The nanobody described here covered a largely helical surface of the endodeoxyribonuclease RusA, where exposed hydrophobic side chains lie among charged ones, and reached onto the neighbouring strands and loops. All structures were predicted, and every statement about binding rests on a computed assessment of their interfaces rather than on measurement.

Target sequence: MDRMVIHGQCPSKSNSYHVVTLHGHGSLAKRKVLKEYERAFFIQCPLRDRMIQGYFEMHIDVYFTSQSHDLDNTLKIVLDCLQACRVIKNDNRCVKIVARKFIDKADPRIELELREEGV

Starting nanobody: QVQLQESGGGLVQPGGSLRLSCAASGFTPSEYVMSWVRQAPGEGREWVSYIGPKTGKAYYARSVKGRFTIARDNVKNTLYLLMDSLKSDDTAVYYCARVGDDPRTGEGYIHWGQGTQVTVSS

Residues are numbered sequentially along each chain, not by an antibody scheme. Each design was made from, and compared with, the best one so far, called the incumbent.

## Design 1: Val99→Phe

Val99, in the binder's CDR3, rested against target Arg39 and Ile43. Replacing it with phenylalanine was predicted to destabilize the complex severely, and the starting design remained the incumbent. The variant could not be placed reliably on the target, so its contacts are unknown. An aromatic ring may simply be too large for a space that suited valine.

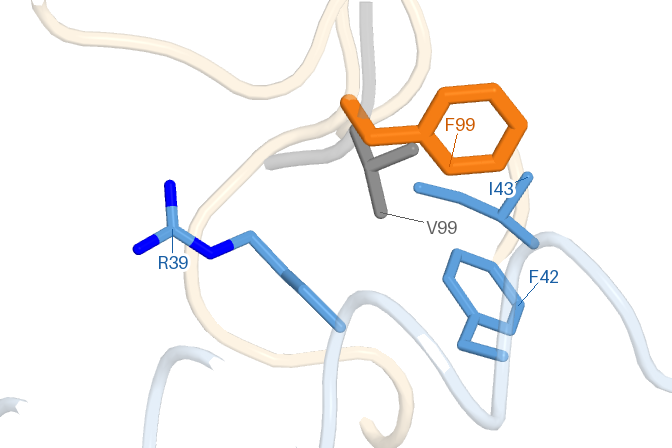
Val99→Phe beside target Arg39, Phe42 and Ile43, with the old side chain in gray, the new one in orange and the target residues in blue. In every panel, a dashed line is a polar contact in that particular model; the description keeps to bonds found in a majority of the models.

## Design 2: Pro53→Lys

In CDR2, lysine replaced Pro53, which lay against target Glu36. The modelled interaction became far weaker, and the mutation was dropped. No dependable pose emerged. Although lysine looks like a natural partner for glutamate, target Arg39 was also nearby and may have repelled it.

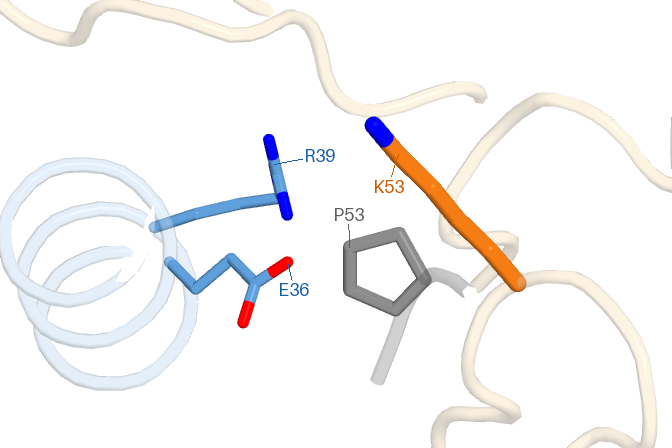
Pro53→Lys with target Glu36 and Arg39.

## Design 3: Glu31→Ser and Tyr109→Leu

Glu31 in CDR1, which only grazed target Arg39, became serine, while Tyr109 in CDR3, which leaned on target Arg39 and Phe42, became leucine. Together they were predicted to destabilize the complex, and neither was kept. The new binding geometry was uncertain. Losing an aromatic contact or a negative charge near the arginine could have mattered, but the two effects cannot be separated.

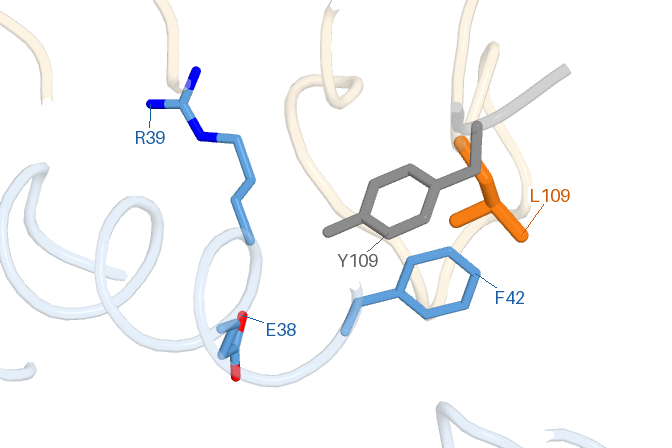
Tyr109→Leu with target Glu38, Arg39 and Phe42.

## Design 4: Gly100→Ala

The backbone of CDR3 Gly100 formed a hydrogen bond with target Arg39. With alanine there, the modelled interaction was much weaker, so the incumbent stood. The prediction settled on no clear pose. Glycine can adopt backbone angles that are costly for other residues, and even an added methyl group might have distorted the loop.

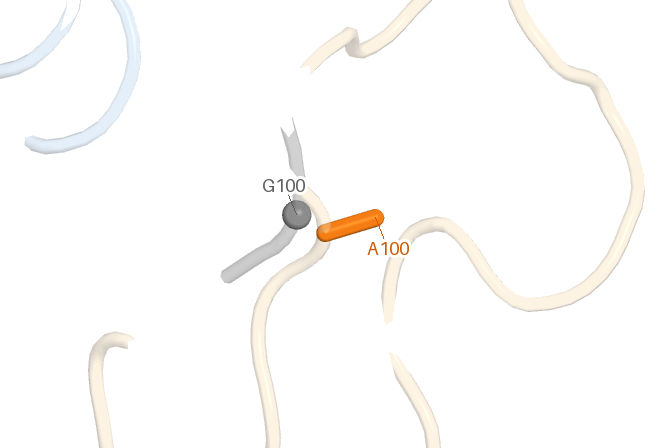
Gly100→Ala, with no target residue close enough to be drawn.

## Design 5: Val99→Glu

This design put glutamate in place of binder Val99, next to target Arg39 and Ile43. A large destabilization was predicted, and valine stayed. There was no trustworthy pose in which to look for a salt bridge to the arginine. Burying a charge beside isoleucine is probably costly, and together with the phenylalanine result this suggests a need for something both compact and nonpolar.

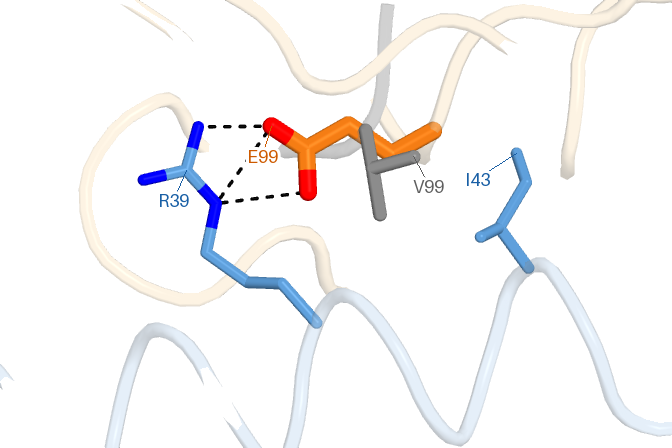
Val99→Glu with target Arg39 and Ile43.

## Design 6: Val33→Trp and Ile110→Leu

Tryptophan replaced the binder's Val33, a CDR1 residue touching target Arg39, and leucine replaced CDR3 Ile110, which sat on target Phe42 and Ile43. The modelled interaction weakened, and both mutations were discarded. Their contacts could not be established. Tryptophan may have crowded the arginine, or leucine's different branching may have fitted the hydrophobic patch less well.

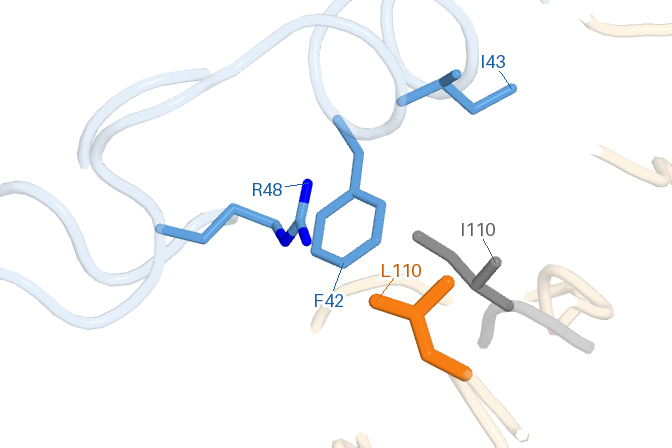
Ile110→Leu with target Phe42, Ile43 and Arg48.

## Design 7: Pro53→Asp and Ile110→Thr

Binder Pro53, adjoining target Glu36, became aspartate, and binder Ile110, on target Phe42 and Ile43, became threonine. The pair was predicted to destabilize the complex and was not carried forward.

The nanobody shifted on the target. Its Asp53 formed a salt bridge with target Arg39, while Thr110 found no lasting contact. Binder Arg104 paired with target Glu38, and binder Tyr50 gained packing against target Ile43 and a hydrogen bond to Gln44. However, binder Val37, Trp47 and Tyr59 lost their respective contacts with target Ile43, His7 and Gly8. The new polar interactions apparently did not repay the lost packing.

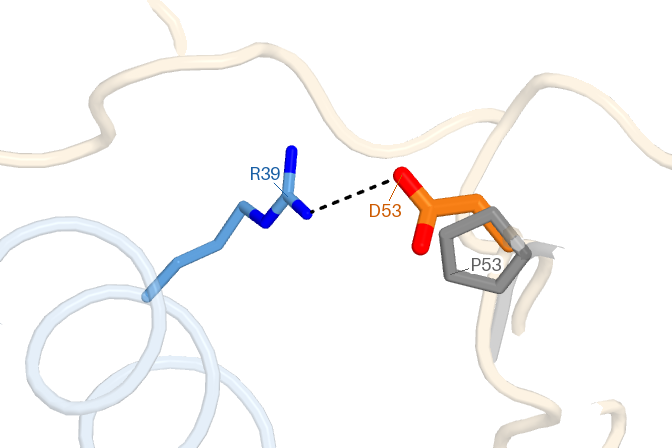
Pro53→Asp with target Arg39, the old binder laid onto the new pose.

## Design 8: Ile110→Tyr

Here binder Ile110 alone was changed, presenting tyrosine to target Phe42 and Ile43. The result was a weaker modelled interaction, which left the incumbent in place. No reliable arrangement was found. An aromatic ring can pair well with phenylalanine, but this site may suit the shorter, branched shape of isoleucine.

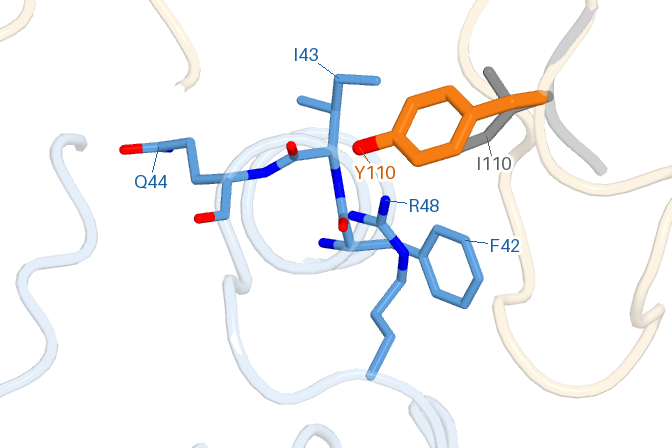
Ile110→Tyr with target Phe42, Ile43, Gln44 and Arg48, the variant laid onto the earlier design's pose.

## Design 9: Val33→Lys and Ile110→Leu

Binder Val33, against target Arg39, was changed to lysine, while Ile110, against target Phe42 and Ile43, again became leucine. This combination was predicted to destabilize the complex greatly and was rejected. Its pose was unresolved. Since design 6 shared the leucine and lost less, lysine seems less tolerable than tryptophan in that background, perhaps because it brought a positive charge up to the arginine.

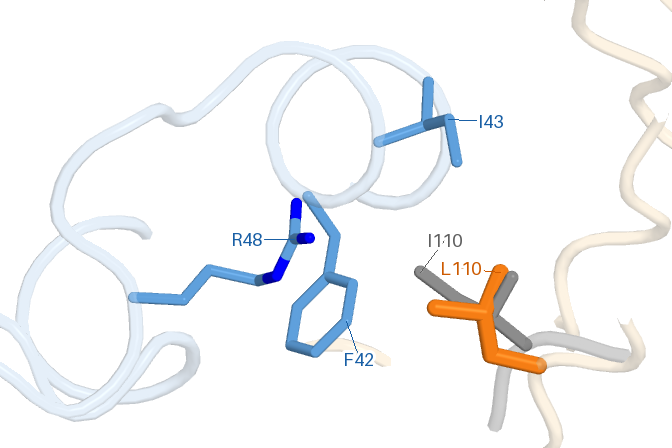
Ile110→Leu with target Phe42, Ile43 and Arg48, the variant superimposed on the earlier design's pose.

## Design 10: Val33→Asp

Aspartate at the binder's Val33 exchanged a nonpolar neighbour of target Arg39 for a negative one. The modelled interaction weakened sharply, and valine was retained. No credible pose was available to inspect. With both charges faring poorly, valine's role was plausibly to fit against the hydrocarbon stem of the arginine, where an opposite charge would offer little.

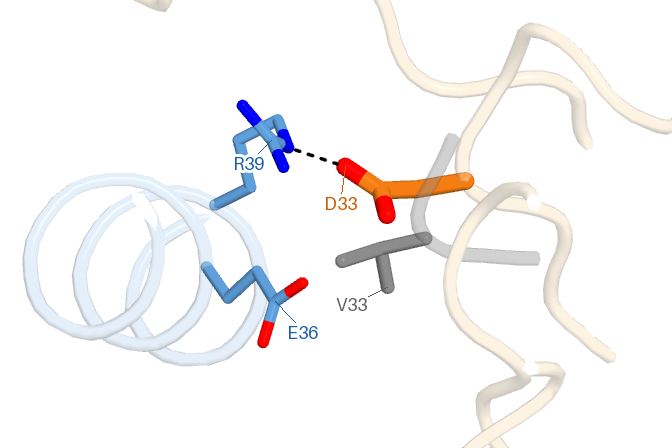
Binder Val33→Asp with target Glu36 and Arg39.

## Design 11: Tyr50→Arg

Tyr50 in CDR2 lay over target Ala40 and Gln44. Arginine in its place was predicted to be strongly destabilizing, so the incumbent was unchanged. The variant's placement was too uncertain to assign contacts. A flexible, charged chain probably substituted poorly for a flat ring over these uncharged residues.

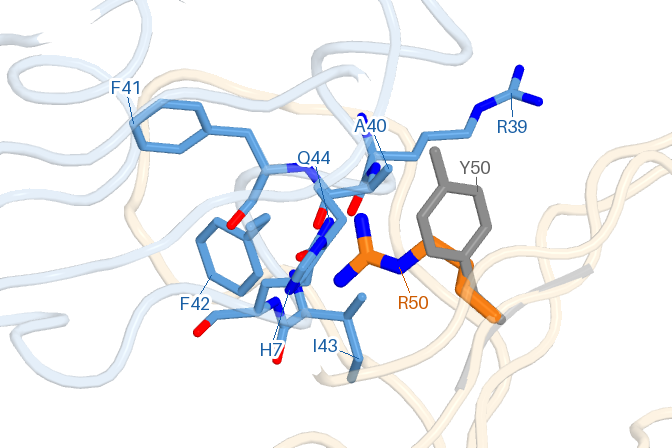
Tyr50→Arg with target His7 and Arg39 through Gln44, the variant laid onto the earlier design's pose.

## Design 12: Gly108→Leu

Leucine replaced Gly108, a CDR3 residue with no consistent target contact. The modelled interaction became far stronger, and this design took over as the incumbent.

Leu108 settled against target Arg39 and Phe42. Meanwhile, binder Pro103 lost its packing on Phe42, and binder Tyr109 gave up its packing on both residues. Leucine probably covered this exposed hydrophobic surface better than its neighbours had. A position that touches nothing can therefore be valuable when a side chain placed there can reach the target.

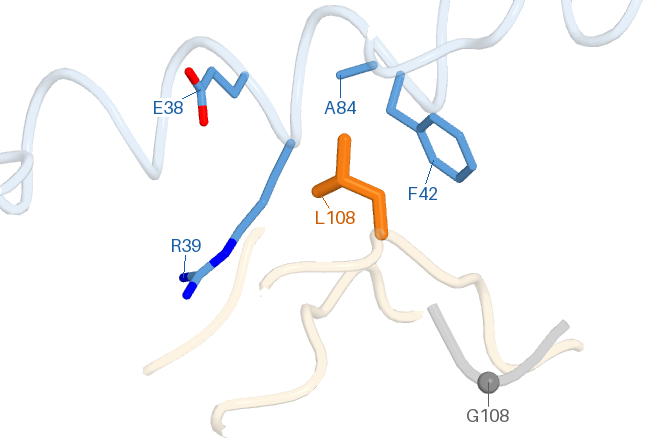
Gly108→Leu with target Glu38, Arg39, Phe42 and Ala84, the old binder laid onto the new pose.

## Design 13: Val99→Phe and Tyr109→Met

With Leu108 in place, binder Val99, still against target Arg39 and Ile43, became phenylalanine, and Tyr109, now only brushing target Phe42, became methionine. The prediction was a much less stable complex, and neither mutation was adopted. No convincing pose resulted. Phenylalanine is the likelier cause, given design 1, although methionine was not tested alone.

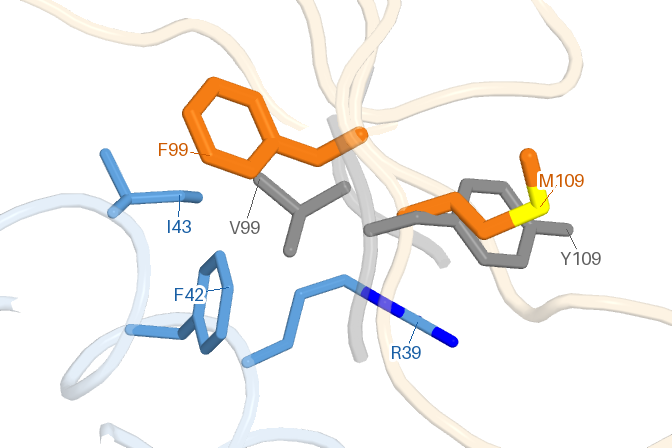
Val99→Phe and Tyr109→Met with target Arg39, Phe42 and Ile43.

## Design 14: Lys54→Tyr and Tyr109→Val

Lys54 in CDR2, whose positive charge sat close to that of target Lys32, became tyrosine. Binder Tyr109, in marginal contact with target Phe42, became valine. The mutations were predicted to stabilize the complex, and both joined Leu108 in a new incumbent.

Tyr54 lay against the target's Lys32 and Val33, and its backbone hydrogen-bonded to target Glu36. That glutamate also gained hydrogen bonds from binder Thr55 and packing from binder Val33. Val109 hardly touched target Phe42, and Leu108 lost its contact with target Arg39. The contacts suggest that exchanging repulsion for packing let CDR2 sit closer, but neither mutation was tested separately.

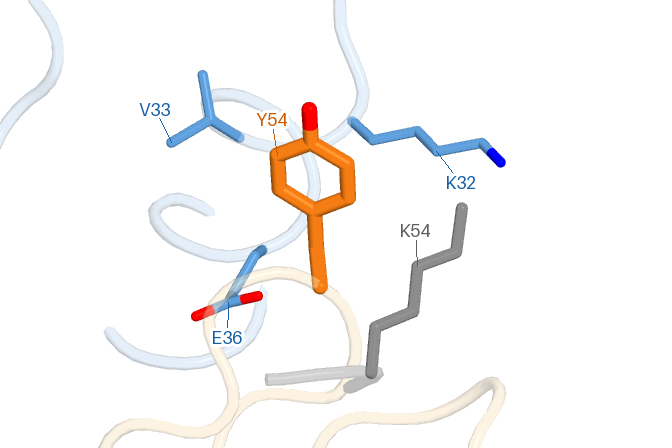
Lys54→Tyr with target Lys32, Val33 and Glu36, the old binder laid onto the new pose.

## Design 15: Pro53→Ser

Serine replaced binder Pro53, which still rested on target Glu36. The modelled interaction was essentially unchanged, and the incumbent kept its proline. Ser53 only skimmed the glutamate, while target Arg39 gained a hydrogen bond from the backbone of binder Glu31 and renewed contact with Leu108. These changes may have balanced out, and proline's rigidity appeared dispensable in this background.

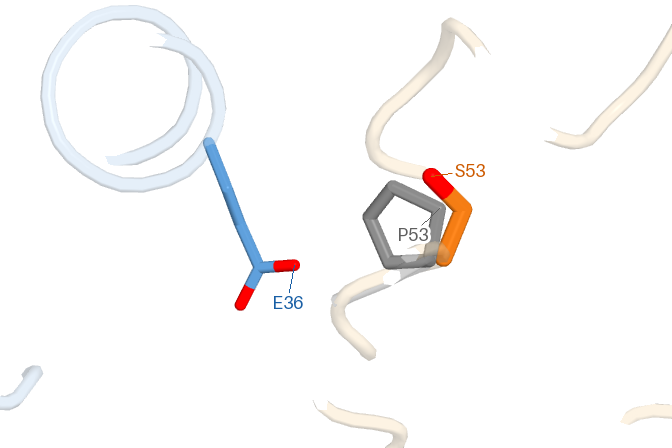
Pro53→Ser with target Glu36.

## Design 16: Ala97→Tyr and Leu108→His

In CDR3, Ala97, which scarcely reached target Ile43, became tyrosine, and Leu108, on target Phe42, became histidine. The modelled interaction got weaker, so both were set aside.

Tyr97 pressed against target Ile43, and His108 met target Glu38, Arg39 and Phe42. Yet binder Trp47, Ile110 and Trp112 all lost their packing on Ile43. The tyrosine may have displaced these established partners, and the more polar histidine may have covered Phe42 less effectively.

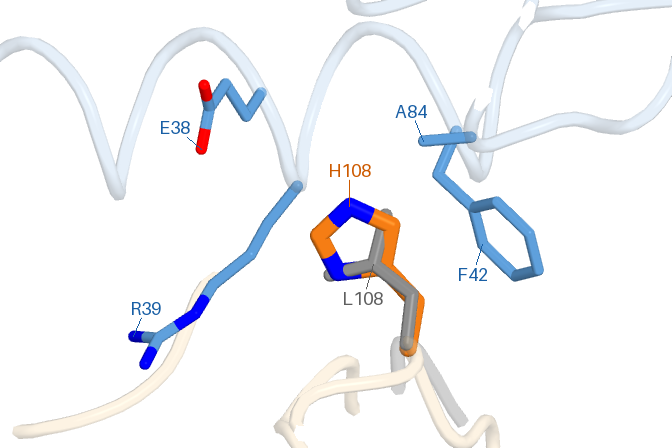
Leu108→His with target Glu38, Arg39, Phe42 and Ala84.

## Design 17: Tyr32→Phe and Pro53→Ser

Tyr32 in CDR1, which had no persistent target contact, became phenylalanine, and binder Pro53, on target Glu36, became serine. Predicted stability stayed about level, and the incumbent was retained. Phe32 just grazed target Arg39, the Ser53 backbone hydrogen-bonded to target Glu36, and Leu108 again reached Arg39. Since serine alone had also been neutral, the tyrosine's hydroxyl group probably contributed little.

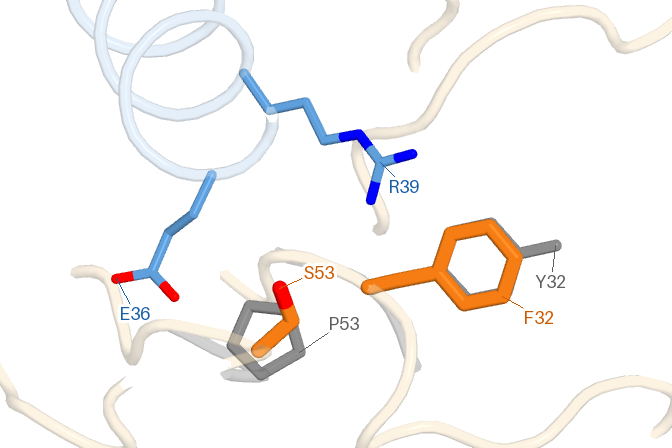
Pro53→Ser and Tyr32→Phe with target Glu36 and Arg39.

## What the target wants from a binder

The best design overall was design 14, carrying Lys54→Tyr, Gly108→Leu and Tyr109→Val. Its modelled interaction was far stronger than that of the starting nanobody, and its interface was predicted with confidence.

Final sequence: QVQLQESGGGLVQPGGSLRLSCAASGFTPSEYVMSWVRQAPGEGREWVSYIGPYTGKAYYARSVKGRFTIARDNVKNTLYLLMDSLKSDDTAVYYCARVGDDPRTGELVIHWGQGTQVTVSS

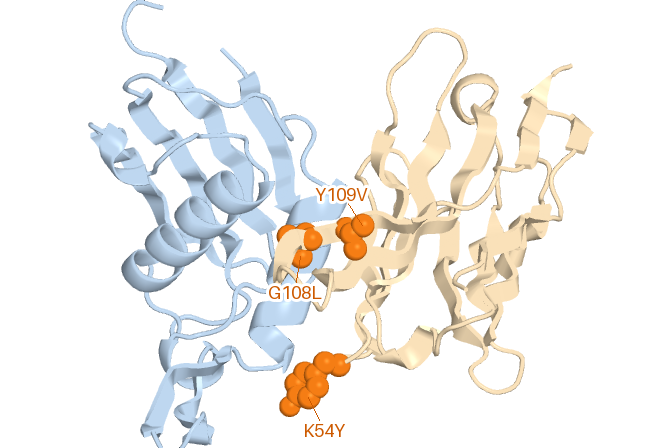
The whole final complex, with the target in pale blue, the binder in pale orange and the side chains that differ from the start as orange spheres.

The predictions favored close nonpolar coverage of the target helix bearing Arg39, Phe42 and Ile43. Binder Leu108 and Ile110 covered Phe42, while Ser35, Val37, Trp47, Val99, Ile110 and Trp112 surrounded Ile43. Target Arg39 was met by the binder's compact Val33 and Val99, with Asp101 supplying a salt bridge.

Around this core, they favored aromatic side chains at binder positions 50 and 54, the first over target Ala40 and Gln44 and the second against target Lys32 and Val33, along with hydrogen bonds from CDR2 to target Glu36. Farther out, binder Tyr59 lay on target His7, Gly8 and Pro108, and binder Arg62 and Lys65 formed salt bridges with target Glu111 and Asp107, though these positions were never varied. Once Leu108 was present, the binder accommodated valine at 109, serine at 53 and phenylalanine at 32.

The predictions argued against charge or bulk at binder positions 33 and 99, positive charge at 50, 53 and probably 54, and replacement of Gly100 or Ile110. Above all, they favored added hydrophobic coverage that left the packing around target Ile43 intact.